# Nanobody edits against a Kocuria acetyltransferase

The target is an acetyltransferase from Kocuria.

Target sequence: MSTDDTAASTSQGLSVPRLTDGALTLRELTPADAEALTANCQDPVAVRWTTVPEPYGVESALWYIREYVPGALKARSAINWAAEDPQGRFLGTIELCRLRAGAADIGLNFGPHARGTGSAEAACRLVIEHAFGTMGLTHLHWLAFDGNWASRKLAWKLGFSTPVLVRGYMEQRGQLRDTWIATLTDADDRSPSEPWGGPAPA

Starting nanobody, numbered sequentially along the chain: QVQLVESGGGLVQAGGSLRLSCAASGFIDYFDIMYWYRQAPGKEREWVAAISDATGWTEYADSVKGRFTISRDNAKNTVYLQMNSLKPEDTAVYYCYVMSRTEYWGQGTQVTVSA

A model of the two together, with the target as the first chain:
Amino acid sequence: MSTDDTAASTSQGLSVPRLTDGALTLRELTPADAEALTANCQDPVAVRWTTVPEPYGVESALWYIREYVPGALKARSAINWAAEDPQGRFLGTIELCRLRAGAADIGLNFGPHARGTGSAEAACRLVIEHAFGTMGLTHLHWLAFDGNWASRKLAWKLGFSTPVLVRGYMEQRGQLRDTWIATLTDADDRSPSEPWGGPAPA
Amino acid sequence: QVQLVESGGGLVQAGGSLRLSCAASGFIDYFDIMYWYRQAPGKEREWVAAISDATGWTEYADSVKGRFTISRDNAKNTVYLQMNSLKPEDTAVYYCYVMSRTEYWGQGTQVTVSA
């Protein structure tokens, strides 16, 4: 596609609204987040289950904050939020990405300090409400590598469909990974549509 | 592993045209933005054109607007830079750069525009 008429017609990139439920706040990332983001991306869970680069240093986080995030907003391809608790502690990031035709993928990377607190679920609910309400999206896709049961349980809680396994769908640092894919639509409930069929909680 | 390979550079007279290609190998089914950057001798690397994967939105640096066109062929997983009305000031090594949640740089292709 060589025309720029669609992008030019919007005149601006995407905005990052502040979203909150009164306890959790989602806001723009700033360079002050770089050290905490670095720590989250170095965490073995993040390395195992996401596409973060390896090795990851503070320069990776600064590039992400200063170059990737603003560029994706300008291109209207992704929105990224920093999540913080009521004390202002950085918990992680949550994003809508691969925006196209009224759909987006939802992803998050929350650090060990946020695990077991309900923060990831709360963040997702804020973003889902924004996606279907203000942005007028109709479909959200959740993706996780095969075996990421914690991410699958979160999607299940939020009302995402039973995942389909798509072999070799995503790449992680040069290797194809089998990937679970699930969908939530604006018409779906925001609660489980079936009993939990995965492993018991650890 | 993602590899970006630029081609299409060369020597051209002022006022002429070249088309650069950036072929991605590996597993890039999606990128957020692809840029063309250039670096002239003794200068810092600067972006010249950008295209988004999601919308096909494009943007150009002021110095090339109206003369350069970025485009994409999804079937070949290739991004192009059509460079028309070339000037000696366009002489540089041109790099493709794919911005995803990580970054990928090509090795560059030389464009030389003779007066």
């Amino acid at each position: 596609m060589s025309t720029d008429d669609t992008a030019a017609s919007t005149s601006q990139g995407l905005s990052v609204p502040r979203l909150t439920d009164g306890a959790l706040t989602l806001r723009e990332l700033t360079p002050a987040d770089a050290e905490a983001l670095t720590a989250n991306c170095q965490d073995p869970v993040a390395v195992r289950w996401t596409t973060v680069p390896e090795p990851y240093g503070v320069e990776s986080a600064l590039w992400y904050i200063r170059e990737y995030v603003p560029g994706a907003l300008k291109a209207r391809s992704a929105i990224n939020w920093a999540a913080e608790d009521p004390q202002g502690r950085f918990l992680g990031t949550i994003e809508l990405c691969r925006l196209r035709a009224g759909a987006a993928d939802i992803g998050l990377n929350f650090g060990p300090h946020a695990r077991g607190t309900g923060s990831a679920e709360a963040a997702c609910r804020l973003v889902i409400e924004h996606a279907f309400g203000t942005m007028g999206l109709t479909h959200l896709h959740w993706l996780a590598f095969d075996g990421n049961w914690a991410s699958r349980k979160l999607a299940w809680k939020l009302g995402f469909s039973t995942p389909v396994l798509v072999r070799g769908y995503m790449e992680q640092r040069g290797q194809l990974r089998d990937t679970w894919i699930a969908t939530l639509t604006d018409a779906d409930d925001r609660s489980p549509s079936e009993p939990w069929g995965g492993p018991a909680p650890a | 592993q993602v590899q970006l390979v630029e081609s299409g550079g060369g020597l051209v007279q002022a006022g002429g045209s070249l088309r650069l290609s950036c072929a991605a190998s590996g597993f890039i089914d999606y990128f957020d933005i692809m840029y063309w950057y250039r670096q002239a001798p003794g200068k810092e690397r600067e972006w010249v054109a950008a295209i988004s994967d999601a919308t096909g939105w494009t943007e150009y640096a002021d110095s090339v607007k109206g003369r350069f066109t970025i485009s994409r062929d999804n079937a070949k997983n290739t991004v192009y830079l059509q460079m028309n009305s070339l000037k000696p000031e366009d002489t540089a090594v041109y790099y493709c750069y794919v911005m995803s949640r990580t970054e990928y740089w090509g090795q560059g292709t030389q464009v030389t525009v003779s007066a």

All structures and binding changes here come from a computational model, and none is measured.

## Around the target's Trp63 and Lys74

What happens with F27G/E59D/M99A? The binder's Phe27 rests on the target's Glu171 and Leu176, Glu59 forms a salt bridge with the target's Lys74, and Met99 lies against the target's Trp63, Tyr68 and Gly71. The modelled interface deteriorates, and the variant has no reliable pose. All three side chains shrink, which may remove too much contact, but their effects cannot be separated.

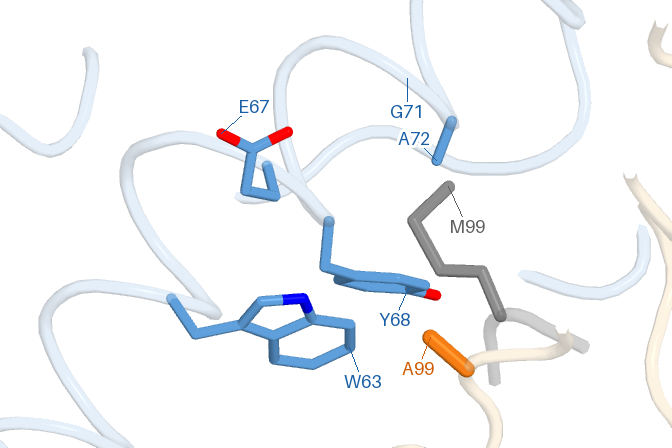
M99A overlaid on the parent's pose near the target's Trp63, Tyr68 and Gly71, with the old side chain gray, the new one orange and target residues blue. The close-ups each come from a single predicted structure, whose polar contacts are dashed; a bond that most other predictions lack is treated as absent in the text.

How does T55F/E59W fare? In CDR2, Thr55 only grazes the target's Ala75 and Arg76, while Glu59 pairs with its Lys74. This is a poorer predicted binder, with no dependable placement. Tryptophan cannot keep the salt bridge, and either new ring could be hard to accommodate.

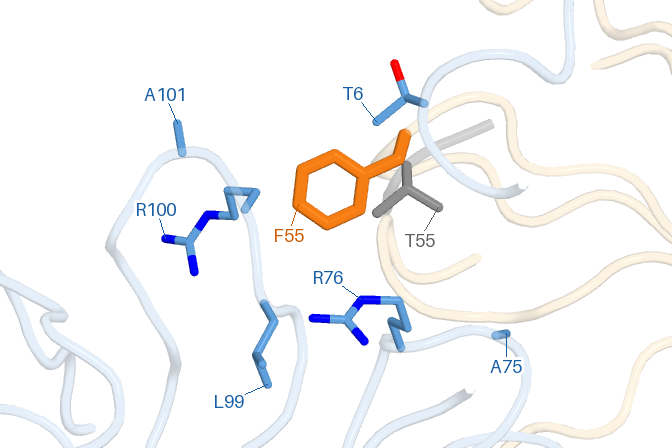
T55F overlaid on the parent's pose beside the target's Ala75, Arg76 and Arg100.

And T55F/S100L/E103L? Besides Thr55, this step replaces the binder's Ser100, which brushes the target's Trp63 and Tyr68, and Glu103, which lies against Trp63 and hydrogen-bonds to it. The combination is expected to hurt, and its pose is uncertain. Leucine cannot supply that hydrogen bond, although T55F, shared with the previous step, is also a suspect.

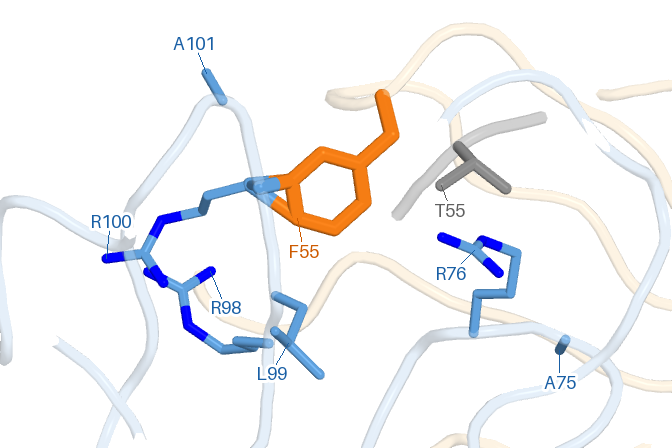
T55F with the target's Ala75, Arg76, Leu99 and Arg100.

What comes of A54S/T102G/E103Q? The binder's Ala54 touches the target's Ser77, while Thr102 meets the target's Pro53 and Glu103 its Trp63. Predicted binding weakens, and no convincing pose emerges. Glutamine can still form hydrogen bonds, so the cost may lie in the lost charge or in glycine loosening CDR3. The starting design remains the parent sequence.

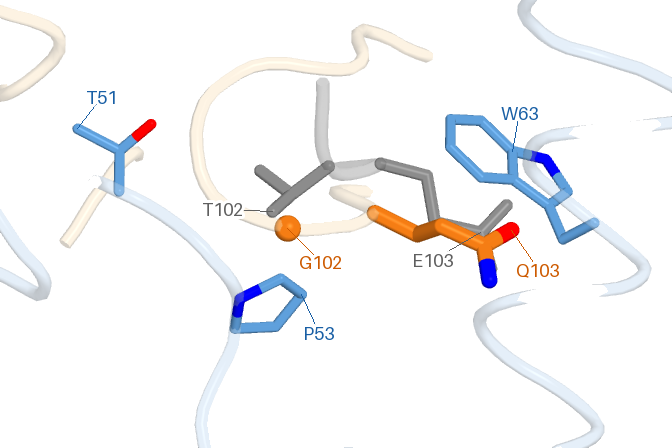
E103Q and T102G overlaid on the parent's pose near the target's Thr51, Pro53 and Trp63.

What does S52Y/G56D/M99A do? The binder's Ser52 sits against the target's Ala75, Gly56 has no steady partner, and Met99 spans the target's Trp63, Tyr68 and Gly71. The modelled interface improves greatly, and all three edits enter the parent sequence.

The nanobody shifts on the target. Its Tyr52 now leans on the target's Ser77 and hydrogen-bonds to the backbone of Leu99. Ala99 of the binder keeps only the Trp63 contact, and Asp56 makes no lasting one. In CDR1, Asp29 gains a salt bridge with the target's Arg98, and Phe31 settles against Arg98 and Arg100, while Tyr30 leaves Arg98 and Asp32 leaves the target's Tyr68. Tyrosine's reach may anchor the new pose, with alanine making room for the shift. No edit is isolated, however, and M99A also appeared in the first step, so it is no guarantee of a gain.

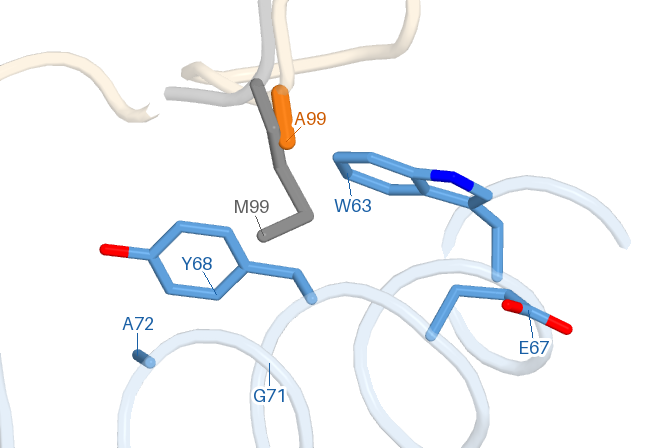
M99A beside the target's Trp63, Tyr68 and Gly71.

## Along the target's Ala75, Ser77 and Arg98

What is the effect of F27W/I33Q/W57E? The binder's Phe27 now contacts the target's Glu171, Gly174 and Leu176. Ile33 nestles against the target's Ala72, Ala75 and Ser77, and Trp57 covers its Lys74 and Ala75. The variant is a much poorer predicted binder and lacks a trustworthy pose. Polar side chains probably suit this alanine-rich helix less than nonpolar ones, though the larger ring at 27 may contribute.

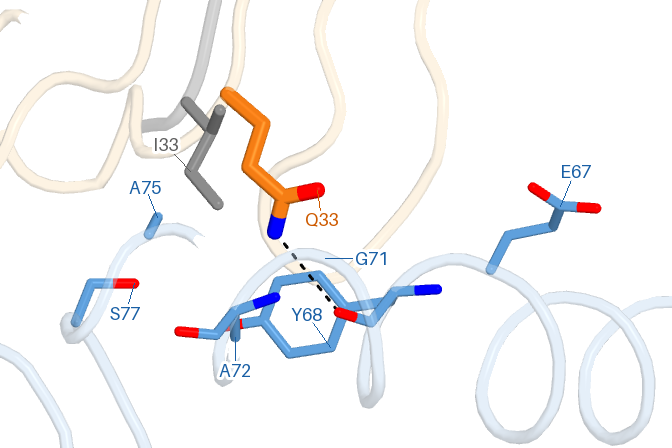
I33Q with the target's Ala72, Ala75 and Ser77.

Where does F27V/Y52V/E103R lead? The binder gives up Phe27 at the target's Glu171 patch, Tyr52 at its Ser77 and Leu99, and Glu103 at its Trp63. The modelled interface deteriorates sharply, leaving the placement unresolved. Valine has neither the reach of the rings nor tyrosine's hydroxyl, and arginine reverses the charge at 103, so several causes are plausible.

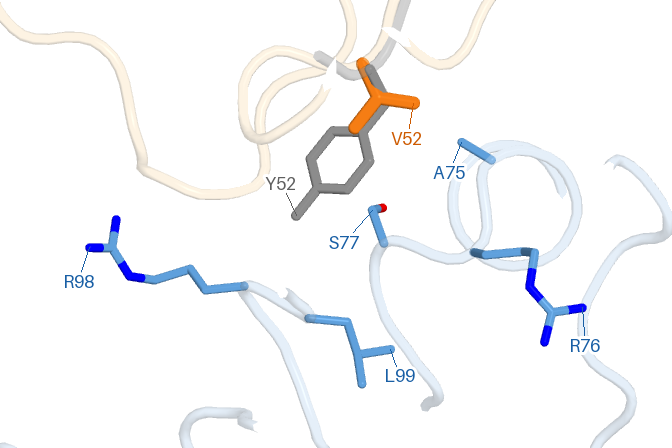
Y52V overlaid on the parent's pose near the target's Ser77 and Leu99.

How about F27V/D29S/E103N? The binder's Phe27 and Glu103 have the same partners as before, and Asp29 holds the salt bridge with the target's Arg98. These edits are expected to hurt badly, and the model cannot place the variant with confidence. Serine gives up the charge pairing, while the other two edits shorten side chains that touched the target.

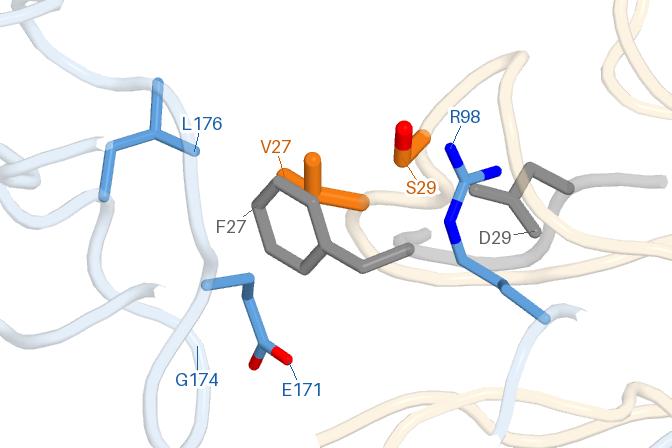
F27V and D29S with the target's Arg98, Glu171, Gly174 and Leu176.

What follows from Y35T/Y52F/T55S? The binder's Tyr35 skims the target's Gly71, Thr55 skims its Ala75 and Leu99, and Tyr52 contacts Ser77 and bonds to the Leu99 backbone. Predicted binding falls steeply, with no settled pose. Phenylalanine keeps the ring but drops the hydroxyl, suggesting that the hydrogen bond matters, although losing the bulk of Tyr35 could also count.

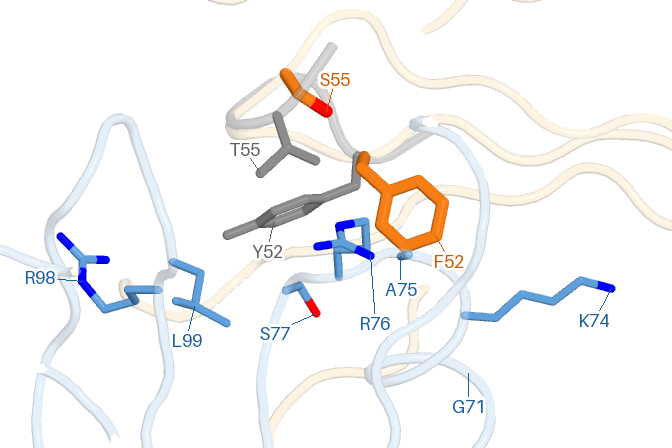
Y52F and T55S overlaid on the parent's pose near the target's Ala75, Ser77 and Leu99.

What does Y52F/S100N/R101Y give? Alongside Tyr52, this step changes the binder's Ser100, at the fringe of the target's Trp63 and Tyr68, and Arg101, which hydrogen-bonds to the target's Thr51 and lies along Thr51 and Pro53. The result is a far poorer predicted binder whose pose is doubtful. The missing hydroxyl at 52 is again a candidate, as is the loss of arginine's long, flexible hydrogen-bond donor.

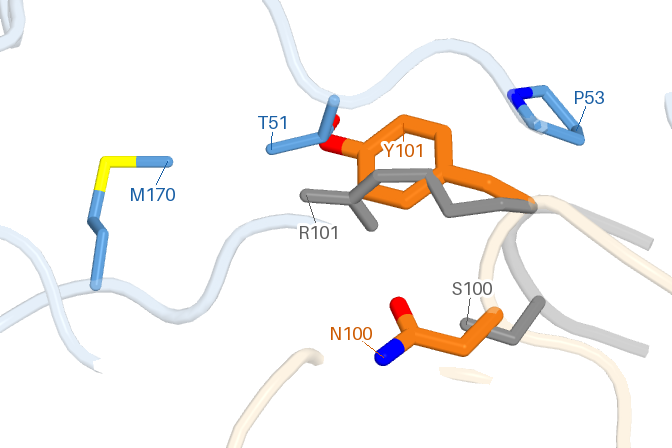
R101Y and S100N overlaid on the parent's pose near the target's Thr51, Pro53 and Met170.

How does Y52L/E59W turn out? The binder's Tyr52 links to the target's Ser77 and Leu99, and Glu59 lies along its Lys74 in a salt bridge. The modelled interface deteriorates greatly, and no reliable arrangement is found. Leucine cannot offer a side-chain hydrogen bond, nor tryptophan a negative charge, so CDR2 probably loses polar anchoring at both positions.

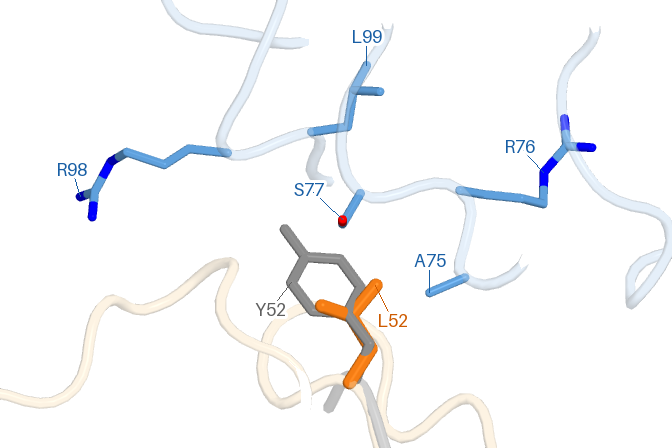
Y52L overlaid on the parent's pose beside the target's Ala75, Ser77 and Leu99.

What about I33L/Y35K/S100Y? The binder's Ile33 fits against the target's Ala72, Ala75 and Ser77. Tyr35 only just reaches the target's Gly71, and Ser100 its Trp63 and Tyr68. The step is expected to hurt considerably, and the pose is uncertain. The old contacts do not single out a cause, but a new charge at 35 or a bulky ring at 100 might disrupt even a lightly touching position.

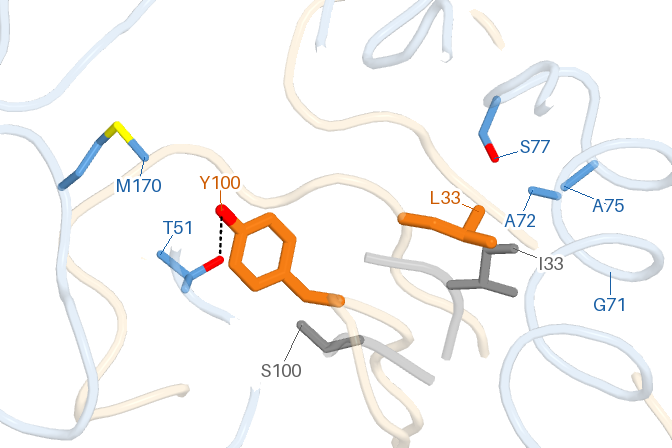
I33L and S100Y with the target's Thr51, Ala72, Ala75 and Ser77.

## At the target's Lys74 and Trp63

What does E59D do alone? The binder's Glu59 both lies against the target's Lys74 and pairs with its charge. The variant is a better predicted binder, and Asp59 joins the parent sequence. It keeps the salt bridge while giving up the packing, perhaps because a shorter acid can hold the lysine with less flexibility to lose. The same edit was in the first step, where its companions or the earlier pose may have masked a benefit.

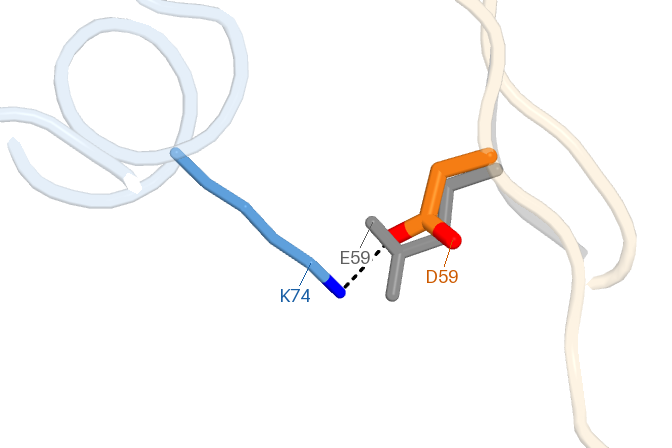
E59D beside the target's Lys74.

What happens with F27K/A99W? The binder's Phe27 rests on the target's Glu171, Gly174 and Leu176, and Ala99 touches its Trp63. The modelled interface deteriorates markedly, with no credible pose. Lysine could in principle pair with Glu171, but it sacrifices the ring, and tryptophan may be too large for the space beside Trp63.

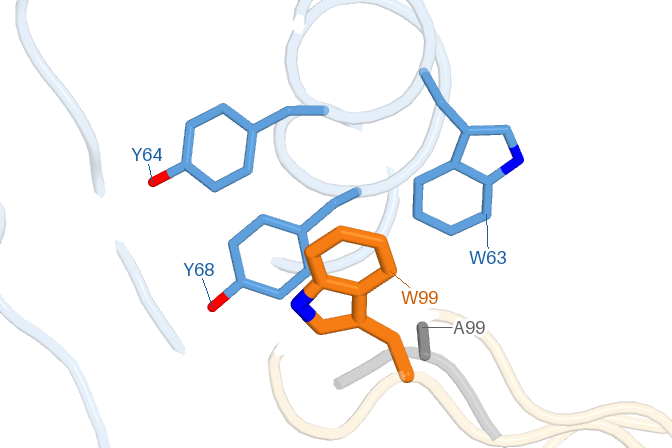
A99W with the target's Trp63, Tyr64 and Tyr68.

And D59K/A99Y/T102I? The binder's Asp59 pairs with the target's Lys74, Ala99 meets its Trp63, and Thr102 lightly brushes Pro53 and Trp63. This variant is a much poorer predicted binder, and its placement is unclear. Lysine facing lysine would turn attraction into repulsion, and another large ring at 99 could crowd Trp63.

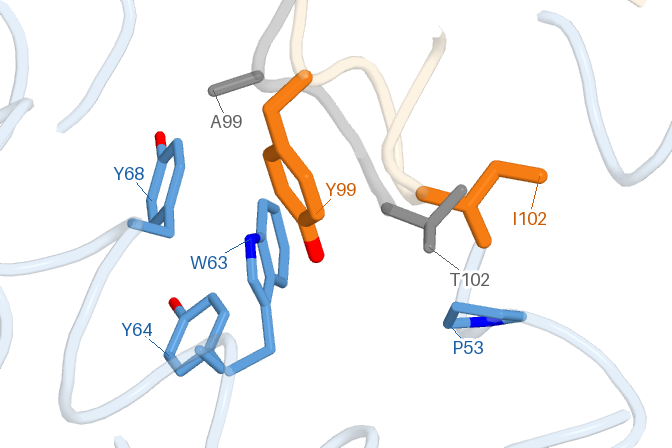
A99Y and T102I overlaid on the parent's pose near the target's Pro53, Trp63 and Tyr68.

## Near the target's Arg100 and Glu171

What comes of D53G/T55L? The binder's Asp53 has no stable partner, and Thr55 makes only glancing contact with the target's Ala75, Leu99 and Arg100. The modelled interface improves, and both edits are carried into the parent sequence.

Leu55 now lies against the target's Arg76 and Arg100, whose long aliphatic stems can suit a nonpolar side chain. Gly53 stays out of steady contact but may let CDR2 adjust, so the two edits share the credit. Elsewhere, the binder's Arg101 trades its hydrogen bond to the target's Thr51 and its contact with Pro53 for a bond to the Glu171 backbone. Phenylalanine at 55 may have been too bulky in earlier steps, though it came with other edits and a different parent.

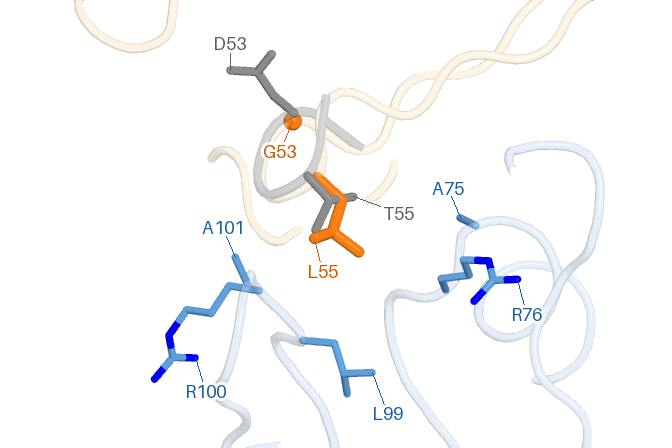
T55L and D53G with the target's Arg76, Leu99 and Arg100.

How does F27Y/D59G fare? The binder's Phe27 leans on the target's Glu171, and Asp59 pairs with its Lys74. The edits are expected to hurt, so the parent sequence stays. Neither Tyr27 nor Gly59 holds a steady contact, and the binder's Arg101 switches its hydrogen bond from the Glu171 backbone back to Thr51. Losing the salt bridge is a likely cost, and the ring's departure from Glu171 may add to it.

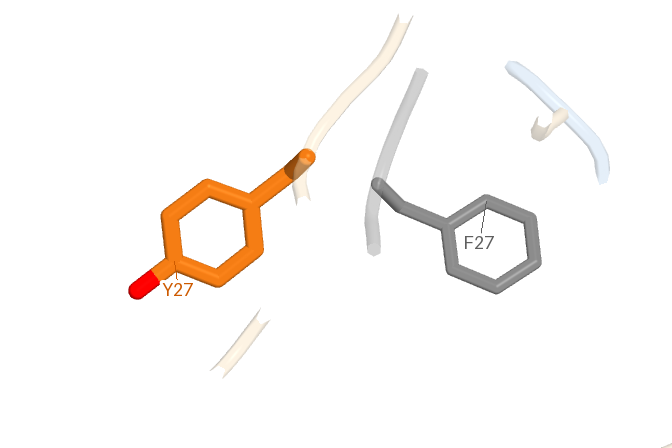
F27Y with the old binder overlaid on the new pose, with no target residue close enough to draw.

## The interface as a whole

The best design carries S52Y/D53G/T55L/G56D/E59D/M99A. It is a far better predicted binder than the start, and its interface is modelled with confidence.

Its sequence is: QVQLVESGGGLVQAGGSLRLSCAASGFIDYFDIMYWYRQAPGKEREWVAAIYGALDWTDYADSVKGRFTISRDNAKNTVYLQMNSLKPEDTAVYYCYVASRTEYWGQGTQVTVSA

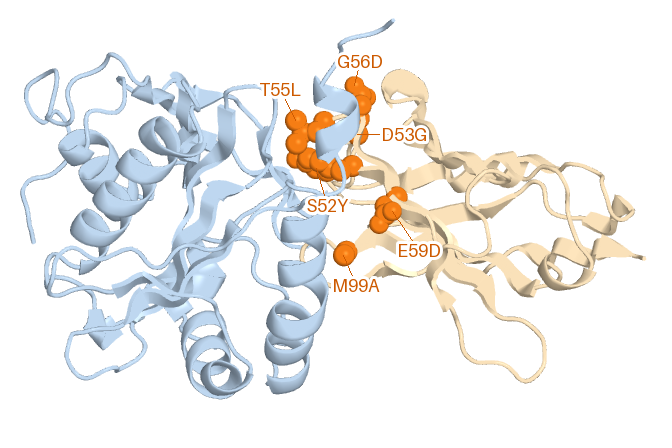
The whole complex, with the target pale blue, the binder pale orange and side chains that differ from the start as orange spheres.

In CDR2, the predictions favor tyrosine at 52, whose ring and hydroxyl can serve the target's Ser77 and Leu99 backbone, and a short acid at 59 facing its Lys74. They also favor leucine at 55 against the target's Arg76 and Arg100, together with glycine at 53, and retain Trp57 over its Lys74 and Ala75.

In CDR1, the favored design keeps phenylalanine at 27 on the target's Glu171, an acid at 29 for Arg98, an aromatic at 31 against Arg98 and Arg100, and nonpolar Ile33 on Ala72, Ala75 and Ser77. In CDR3, a small residue at 99 sits by the target's Trp63, along with Glu103 and the hydrogen-bonding Tyr97, while Arg101 reaches the target's Thr51 and Glu171 backbone.

The predictions argue against replacing Phe27 or Tyr52, removing or reversing the charge at 59, putting polar residues at 33 and 57, and placing large rings at 55 or 99. Only E59D is tested alone, so the other preferences are inferences from contacts and combined edits.